The starting design is a nanobody whose three binding loops (CDRs) rest against strands and neighboring loops of a DUF4488 domain-containing protein from Cytophagales.

Target: MKKTLFIICISLLSTAISYGQGQNDFSGSWMYSVTDTPYGNFYGTIILNKSGETYNGKVVNKAGKQYTLDVLRVKGNRLVFSSNVEETNSIFNCSFKGDSVLATIEVKGDKFLYKLKGKKVSGK

Starting nanobody: QVQLVESGGGLVQAGGSLRLSCAASRSIGRIVIMGWYRQAPGKQRELVADILGPDQTFYADSVKGRFTIARDNAKNTAYLQMNSLKPEDTAVYYCNAIYLGDRVERLWGQGTQVTVSS

The predicted pose of the binder on its target:
């Protein structure tokens, strides 16, 4: 009588339905402009890194100064964060679509509603 | 200091309607986002709906098409119209706001009970 040897089969568990790729993913660098303001034009880069169900990151102004950002809300194609960019207490309300972002910016003590347009930086 | 006051909860039959209100007290700063979270017994608190402006709303999939959020900025008040209520909508509903004051702060109400009987 011969005993049959069972071959151990390691099954793959990586069947991910829309695992990080079929969802909105705002990770990357986004070059932005804020124009038509009473104080001139502002330029910079928003950098986002996905962290679970949220993001961390920074805003980098034209001069290269870096400001942390705090994500307040992520739902669908929309992300809301606060930052002290340009030494102002600001809230960015972002709407992402493909490689484009549009945002409104509210600044403490300022009734002007700033508008931001941005594009994702290729290869970064 | 800013306080959030919720109203409009209660007991309702399945298929019925309720309207929640959340009023923020007068403040020097700006209320940027208003909305509701809910927490059912044994579950984690979940975002139900929020609003920044008329075209900037969010609804959880479980309430989409049945609930409508609106905001009156002059009164610092948000409204949640809840139609076609189901027993699974039973929860404590918490008003939430993002306040742009000396610091950016997330504010919470004390909660209002919504109970939907079958």
């Amino acid at each position: 009588m011969k005993k049959t040897l069972f071959i151990i089969c390691i099954s793959l568990l990586s069947t991910a339905i829309s695992y990080g790729q079929g969802q909105n993913d705002f990770s990357g660098s986004w070059m932005y402009s804020v124009t038509d303001t009473p104080y001139g034009n502002f330029y910079g880069t928003i950098i986002l890194n996905k962290s679970g169900e949220t993001y961390n990151g920074k805003v980098v102004n034209k001069a290269g100064k870096q400001y942390t950002l705090d994500v307040l809300r992520v739902k669908g194609n929309r992300l809301v964060f606060s930052s002290n960019v340009e030494e102002t207490n600001s809230i960015f309300n972002c709407s992402f679509k493909g490689d484009s972002v549009l945002a409104t910016i509210e600044v403490k003590g300022d009734k002007f509603l700033y508008k931001l347009k941005g594009k994702k930086v290729s290869g970064k | 200091q800013v306080q959030l006051v919720e109203s409009g909860g209660g007991l309702v039959q399945a298929g019925g309607s309720l309207r929640l209100s959340c009023a923020a007290s007068r403040s020097i700063g700006r209320i940027v986002i208003m909305g509701w979270y809910r927490q059912a017994p044994g579950k984690q608190r979940e975002l139900v709906a929020d609003i920044l402006g008329p075209d900037q709303t969010f609804y959880a999939d479980s309430v989409k098409g049945r609930f409508t959020i609106a905001r009156d900025n002059a009164k610092n008040t948000a409204y949640l119209q809840m139609n076609s209520l189901k027993p699974e909508d039973t929860a404590v509903y918490y008003c939430n706001a993002i306040y742009l004051g000396d610091r950016v702060e997330r504010l919470w109400g004390q909660g209002t009970q919504v109970t939907v009987s079958s």

Residues are numbered sequentially along each chain, without an antibody numbering scheme. The nanobody's CDR3 covers the target's L72, I91 and K108, CDR2 faces R73, K75 and R78, and CDR1 reaches E106. Every structure and binding effect here is predicted by computer, not measured. Mutations are always in the nanobody, and each variant is compared with the parent sequence, the best design so far.

## Variant 1

Q: R30 in CDR1 forms a salt bridge with the target's E106, while D55 in CDR2 grazes R78. What follows from R to I at position 30 and D to Y at position 55?

A: Computed binding goes down, and no reliable pose emerges. Isoleucine cannot pair with glutamate, which may contribute. The parent sequence stays.

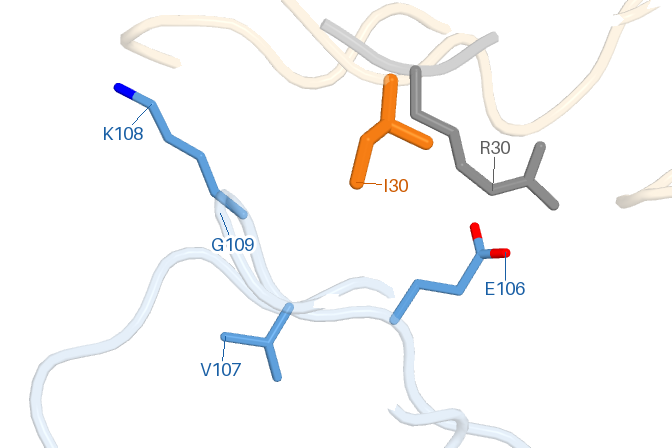
R to I at position 30 near target E106 and K108, with the old side chain gray, the new one orange and target residues blue. Each close-up shows one of several predicted models, with close polar atoms joined by dashes; the discussion ignores those that don't recur across predictions.

## Variant 2

Q: Besides R30's link to target E106, L52 in CDR2 brushes V80 and N93, and D102 in CDR3 pairs with K108. What about R to E at position 30, L to N at 52 and D to H at 102?

A: The set is predicted to be very damaging and is dropped. The pose is uncertain, but losing two salt bridges and aiming an acid at E106 are plausible causes.

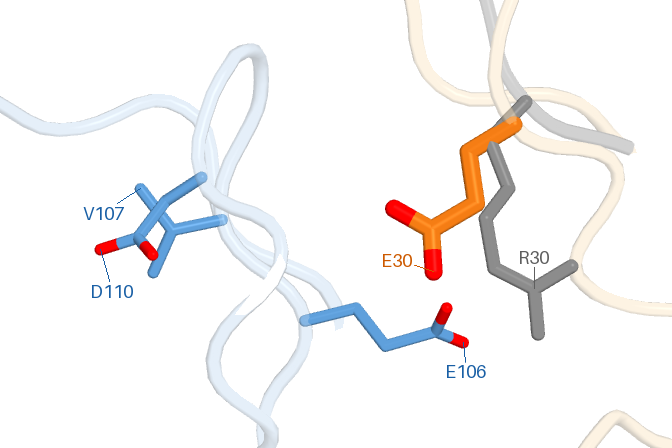
R to E at position 30, overlaid on the earlier pose, with target E106, V107 and D110.

## Variant 3

Q: In CDR2, D50 forms a salt bridge with target R73 and F58 lies against K75. How do D to L at position 50 and F to L at 58 fare?

A: This is expected to be a much weaker binder, with no dependable pose. Leucine at 50 would leave R73 without its countercharge.

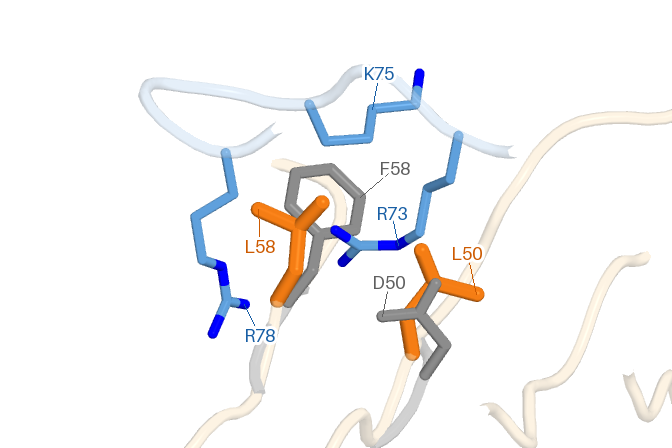
F to L at position 58 and D to L at 50, overlaid on the earlier pose, with target R73, K75 and R78.

## Variant 4

Q: T57 in CDR2 has no lasting target contact, whereas V104 in CDR3 nestles against L72, S82 and I91. What do T to A at position 57 and V to M at 104 do?

A: Computed binding falls sharply, and the placement is unresolved. Methionine may be too long for the space valine fills.

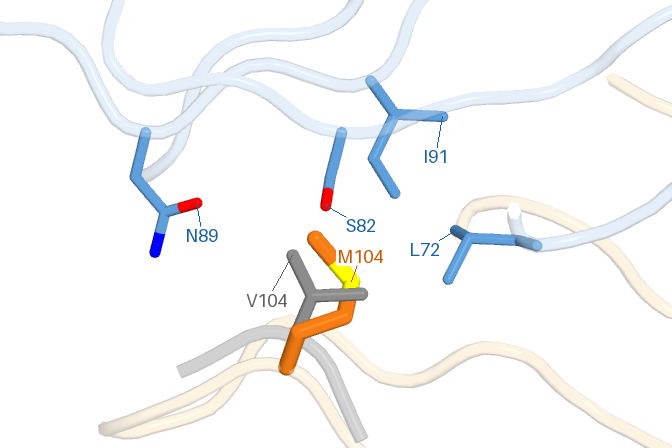
V to M at position 104 with target L72, S82, N89 and I91.

## Variant 5

Q: R30 pairs with target E106, and R103 in CDR3 only skims N89. What happens with R to Y at position 30 and R to H at 103?

A: The pair is expected to hurt. No clear pose results, though the missing charge opposite E106 is again a suspect.

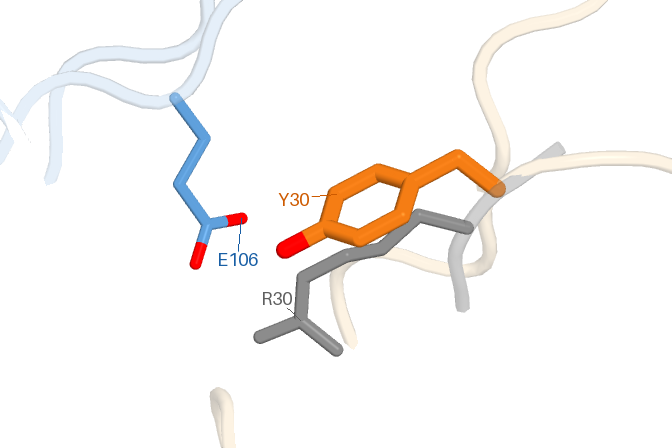
R to Y at position 30 with target E106.

## Variant 6

Q: T57 has no stable partner, and the backbone of G101 in CDR3 hydrogen-bonds to target N89. What comes of T to E at position 57 and G to S at 101?

A: They are predicted to be deleterious, and the pose is uncertain. Glycine may allow a loop shape that other residues resist.

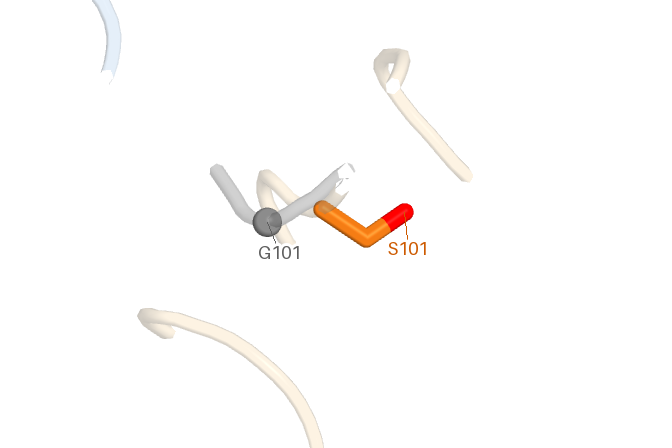
G to S at position 101, with no target residue near enough to draw.

## Variant 7

Q: D50 pairs with target R73, D55 grazes R78, and R106 in CDR3 hydrogen-bonds to the backbone of L72. What about D to E at position 50, D to S at 55 and R to K at 106?

A: Computed binding goes down, with no trustworthy pose. Positions 50 and 106 keep their charges, so side-chain geometry, or the lost acid at 55, may matter. The starting design remains the parent sequence.

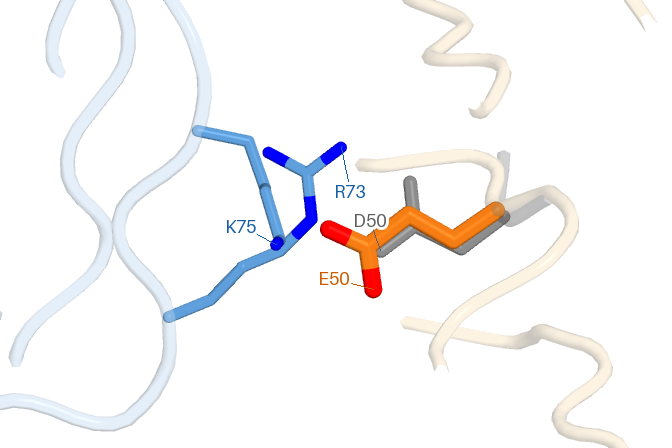
D to E at position 50, overlaid on the earlier pose, with target R73 and K75.

## Variant 8

Q: L52 brushes target V80 and N93, and I98 in CDR3 rests on L72. How do L to V at position 52 and I to V at 98 fare?

A: This is expected to be a much stronger binder, and it becomes the parent sequence. V52 now lies against R73, while V98 still meets L72. Shorter hydrophobic side chains may let the surfaces settle closer, though neither mutation is tested alone.

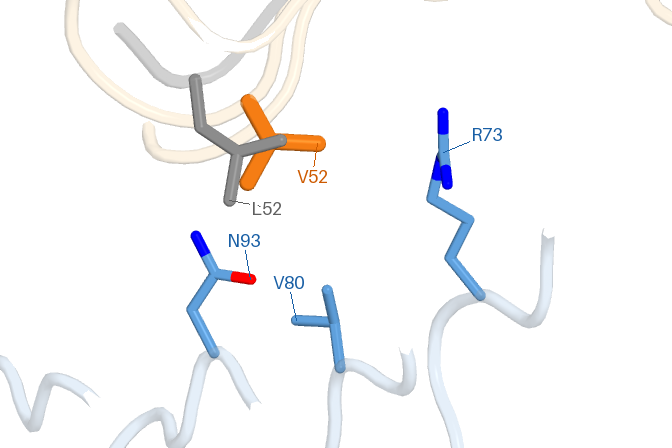
L to V at position 52 with target R73, V80 and N93.

## Variant 9

Q: D50 and V52 both contact target R73, while D102 engages K108 and N89. What follows from D to N at position 50, V to M at 52 and D to Q at 102?

A: The combination is expected to hurt badly and is discarded. No reliable pose forms, perhaps because neutral amides cancel two salt bridges and methionine crowds R73.

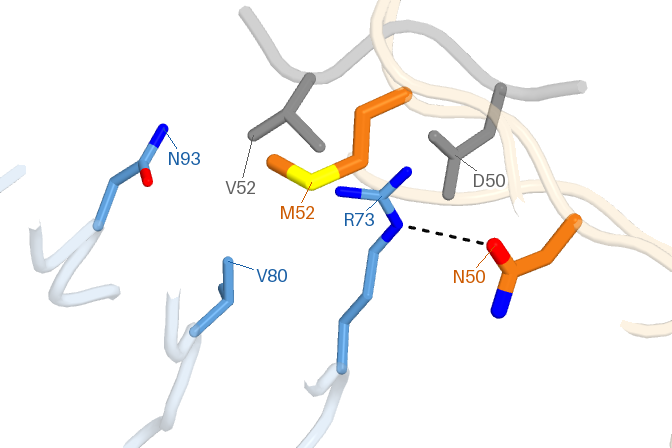
V to M at position 52 and D to N at 50 with target R73, V80 and N93.

## Variant 10

Q: I28 in CDR1 has no persistent contact, F58 lies against target K75, and R103 skims N89. What do I to T at position 28, F to A at 58 and R to K at 103 do?

A: Together they are predicted to be beneficial, and all three carry forward. A58 still touches K75, K103 still skims N89, and T28 remains unengaged. These contacts do not explain the gain, but the ring at 58 appears dispensable.

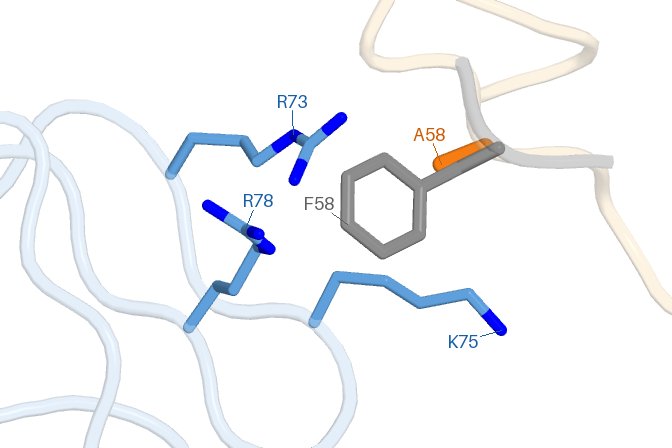
F to A at position 58 with target R73, K75 and R78.

## Variant 11

Q: V52 sits against target R73 and V80, Y59 in CDR2 grazes K75, and G101 bonds to N89. What happens with V to Q at position 52, Y to E at 59 and G to Y at 101?

A: Computed binding drops steeply, so the parent sequence stays. Q52 hydrogen-bonds to R73 and N93 but leaves V80, and E59 finds no steady partner. Y101 merely brushes K108, and both it and the nanobody's L100 lose N89. The new hydrogen bonds apparently cannot repay these losses.

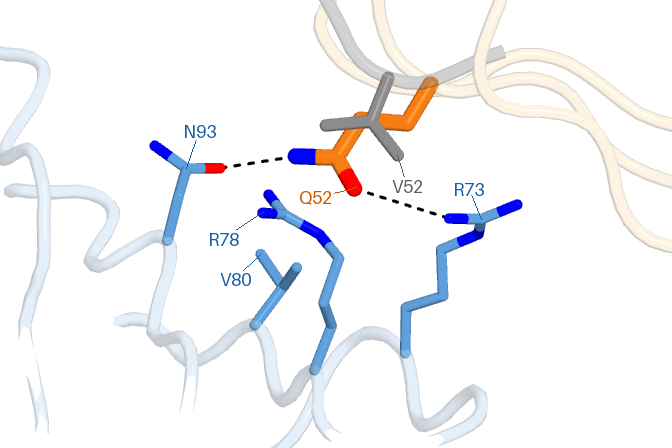
V to Q at position 52 with target R73, R78, V80 and N93.

## Variant 12

Q: V32 in CDR1 touches target I91, D50 pairs with R73, and L100 in CDR3 fits among N89, I91, E106, V107 and K108. What about V to I at position 32, D to R at 50 and L to F at 100?

A: They are predicted to be highly deleterious, leaving the pose unresolved. Arginine would repel R73, and the larger hydrophobic residues may crowd I91.

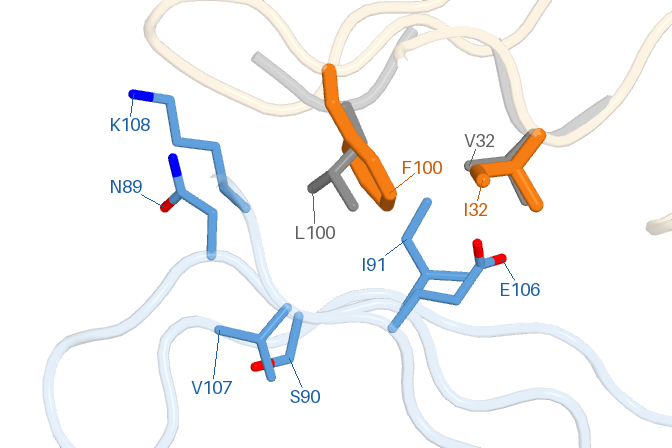
L to F at position 100 and V to I at 32, overlaid on the earlier pose, with target N89, I91, E106 and K108.

## Variant 13

Q: R30 reaches target E106 and the backbone of D110, while V52 covers R73 and V80. What comes of R to G at position 30 and V to S at 52?

A: A far weaker binder is expected. G30 has no stable contact, S52 trades packing for hydrogen bonds to R73 and N93, and the nanobody's V98 leaves L72. As with glutamine, polar bonds at 52 seem a poor substitute for valine's fit.

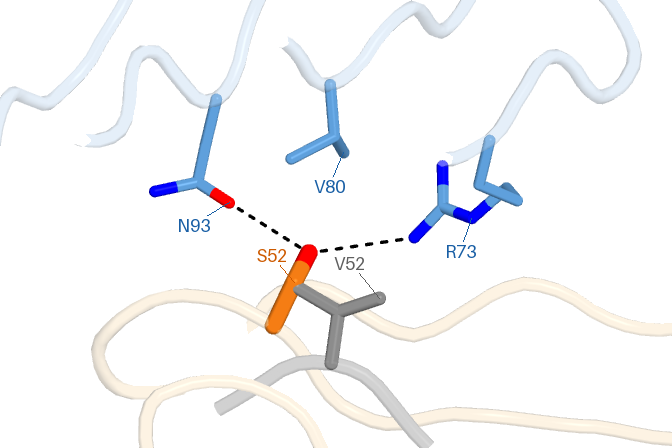
V to S at position 52 with target R73, V80 and N93.

## Variant 14

Q: D50 and D102 form salt bridges with target R73 and K108, respectively. How do D to T at position 50 and D to A at 102 fare?

A: The pair is predicted to be severely damaging. T50 hydrogen-bonds to R73 and A102 keeps a backbone bond to N89, but both salt bridges vanish, the likely source of the cost.

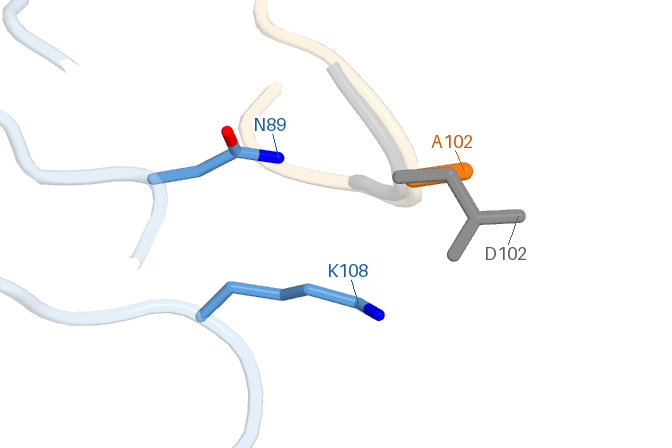
D to A at position 102 with target N89 and K108.

## Variant 15

Q: D102 pairs with target K108, and R106 bonds to the backbone of L72. What follows from D to A at position 102 and R to D at 106?

A: Computed binding goes down. A102 loses K108, while D106 pairs with R73 and the nanobody's D50 switches to R78. Its V98 also leaves L72, suggesting that the new acid rearranges the interface instead of reinforcing it.

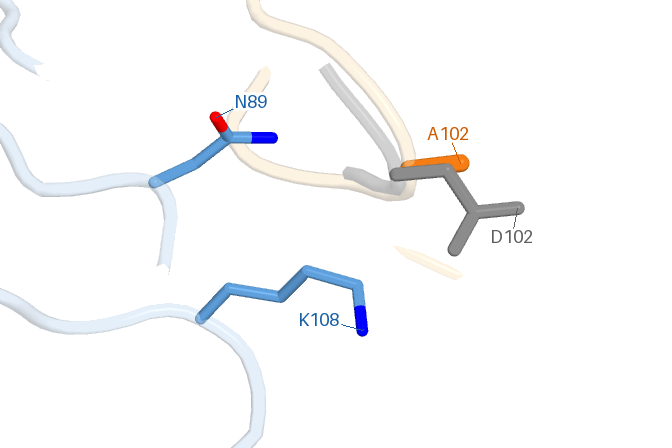
D to A at position 102 beside target N89 and K108.

## Variant 16

Q: R30 engages target E106 and D110, V32 touches I91, and D50 pairs with R73. What do R to K at position 30, V to A at 32 and D to N at 50 do?

A: They are expected to hurt greatly and are not kept. K30 holds the D110 backbone but loses E106, A32 still touches I91, and N50 only hydrogen-bonds to R73. The nanobody's V104 also leaves L72. Even close substitutes seem unable to preserve the two salt bridges.

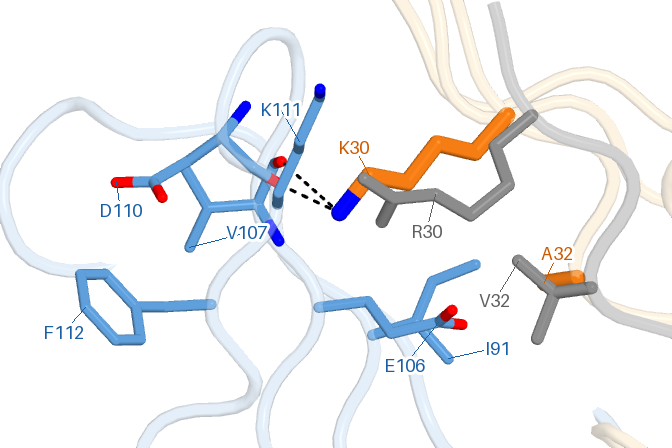
R to K at position 30 and V to A at 32 with target I91, E106 and D110.

## Variant 17

Q: In CDR2, P54 has no lasting contact, while Q56 hydrogen-bonds to target R73 and N93 and lies against R78. What happens with P to D at position 54 and Q to E at 56?

A: The pair is predicted to be advantageous and becomes the parent sequence. E56 forms salt bridges with R73 and R78 while keeping N93, and the nanobody's I33 and D50 gain packing against R73. D54 has no steady partner. Added negative charge probably suits this basic patch, though the two mutations are not separated.

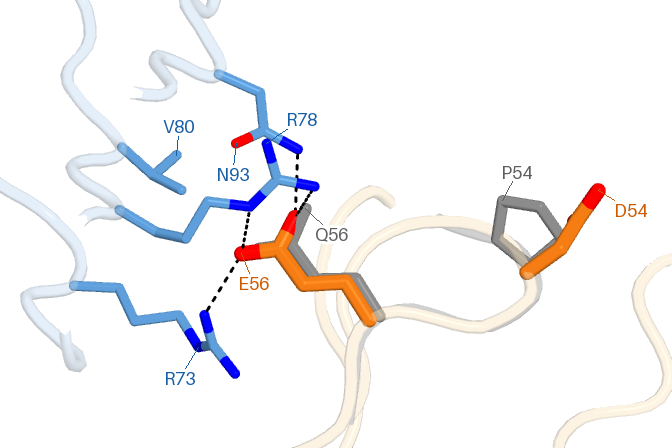
Q to E at position 56 and P to D at 54 with target R73, R78, V80 and N93.

## Variant 18

Q: I33 in CDR1, D50 and V52 all surround target R73. What about I to A at position 33, D to E at 50 and V to L at 52?

A: Computed binding falls a long way, with no dependable pose, and the parent sequence stays. Shrinking one side chain and lengthening two probably spoils the fit around R73.

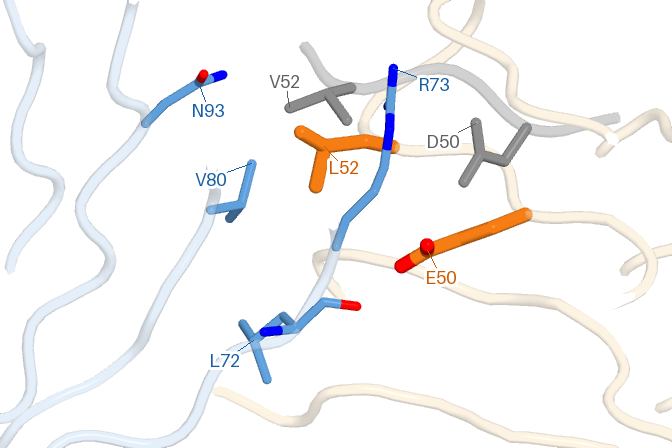
V to L at position 52 and D to E at 50 with target L72, R73, V80 and N93.

## What the target favors

The best design is variant 17, which includes the mutations of variants 8 and 10. It has a confidently modelled interface and is predicted to bind much more strongly than the start.

Final nanobody: QVQLVESGGGLVQAGGSLRLSCAASRSTGRIVIMGWYRQAPGKQRELVADIVGDDETAYADSVKGRFTIARDNAKNTAYLQMNSLKPEDTAVYYCNAVYLGDKVERLWGQGTQVTVSS

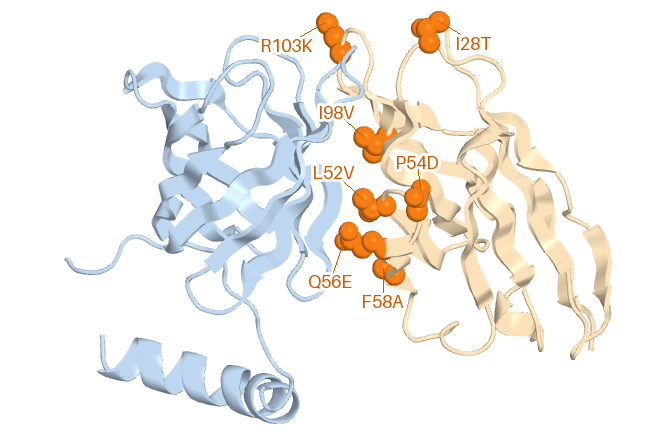
The final complex, with the target pale blue, the nanobody pale orange and side chains that differ from the start as orange spheres.

The predictions favor matched charges: the nanobody's D50 and E56 against the target's R73 and R78, D102 against K108, and R30 against E106. Every variant replacing R30, D50 or D102 fares worse, even when the charge is conserved, although other mutations always accompany the change.

They also favor modestly sized hydrophobic residues: V52 and I33 at target R73, V98 and V104 at L72, and V32 and L100 at I91. Alanine suffices at 58, while G101 and R106 are best kept for their hydrogen bonds to the target's N89 and L72. The predictions argue against bulkier residues at 52, 100 or 104, polar residues at 52, and trading a salt bridge for a neutral hydrogen bond.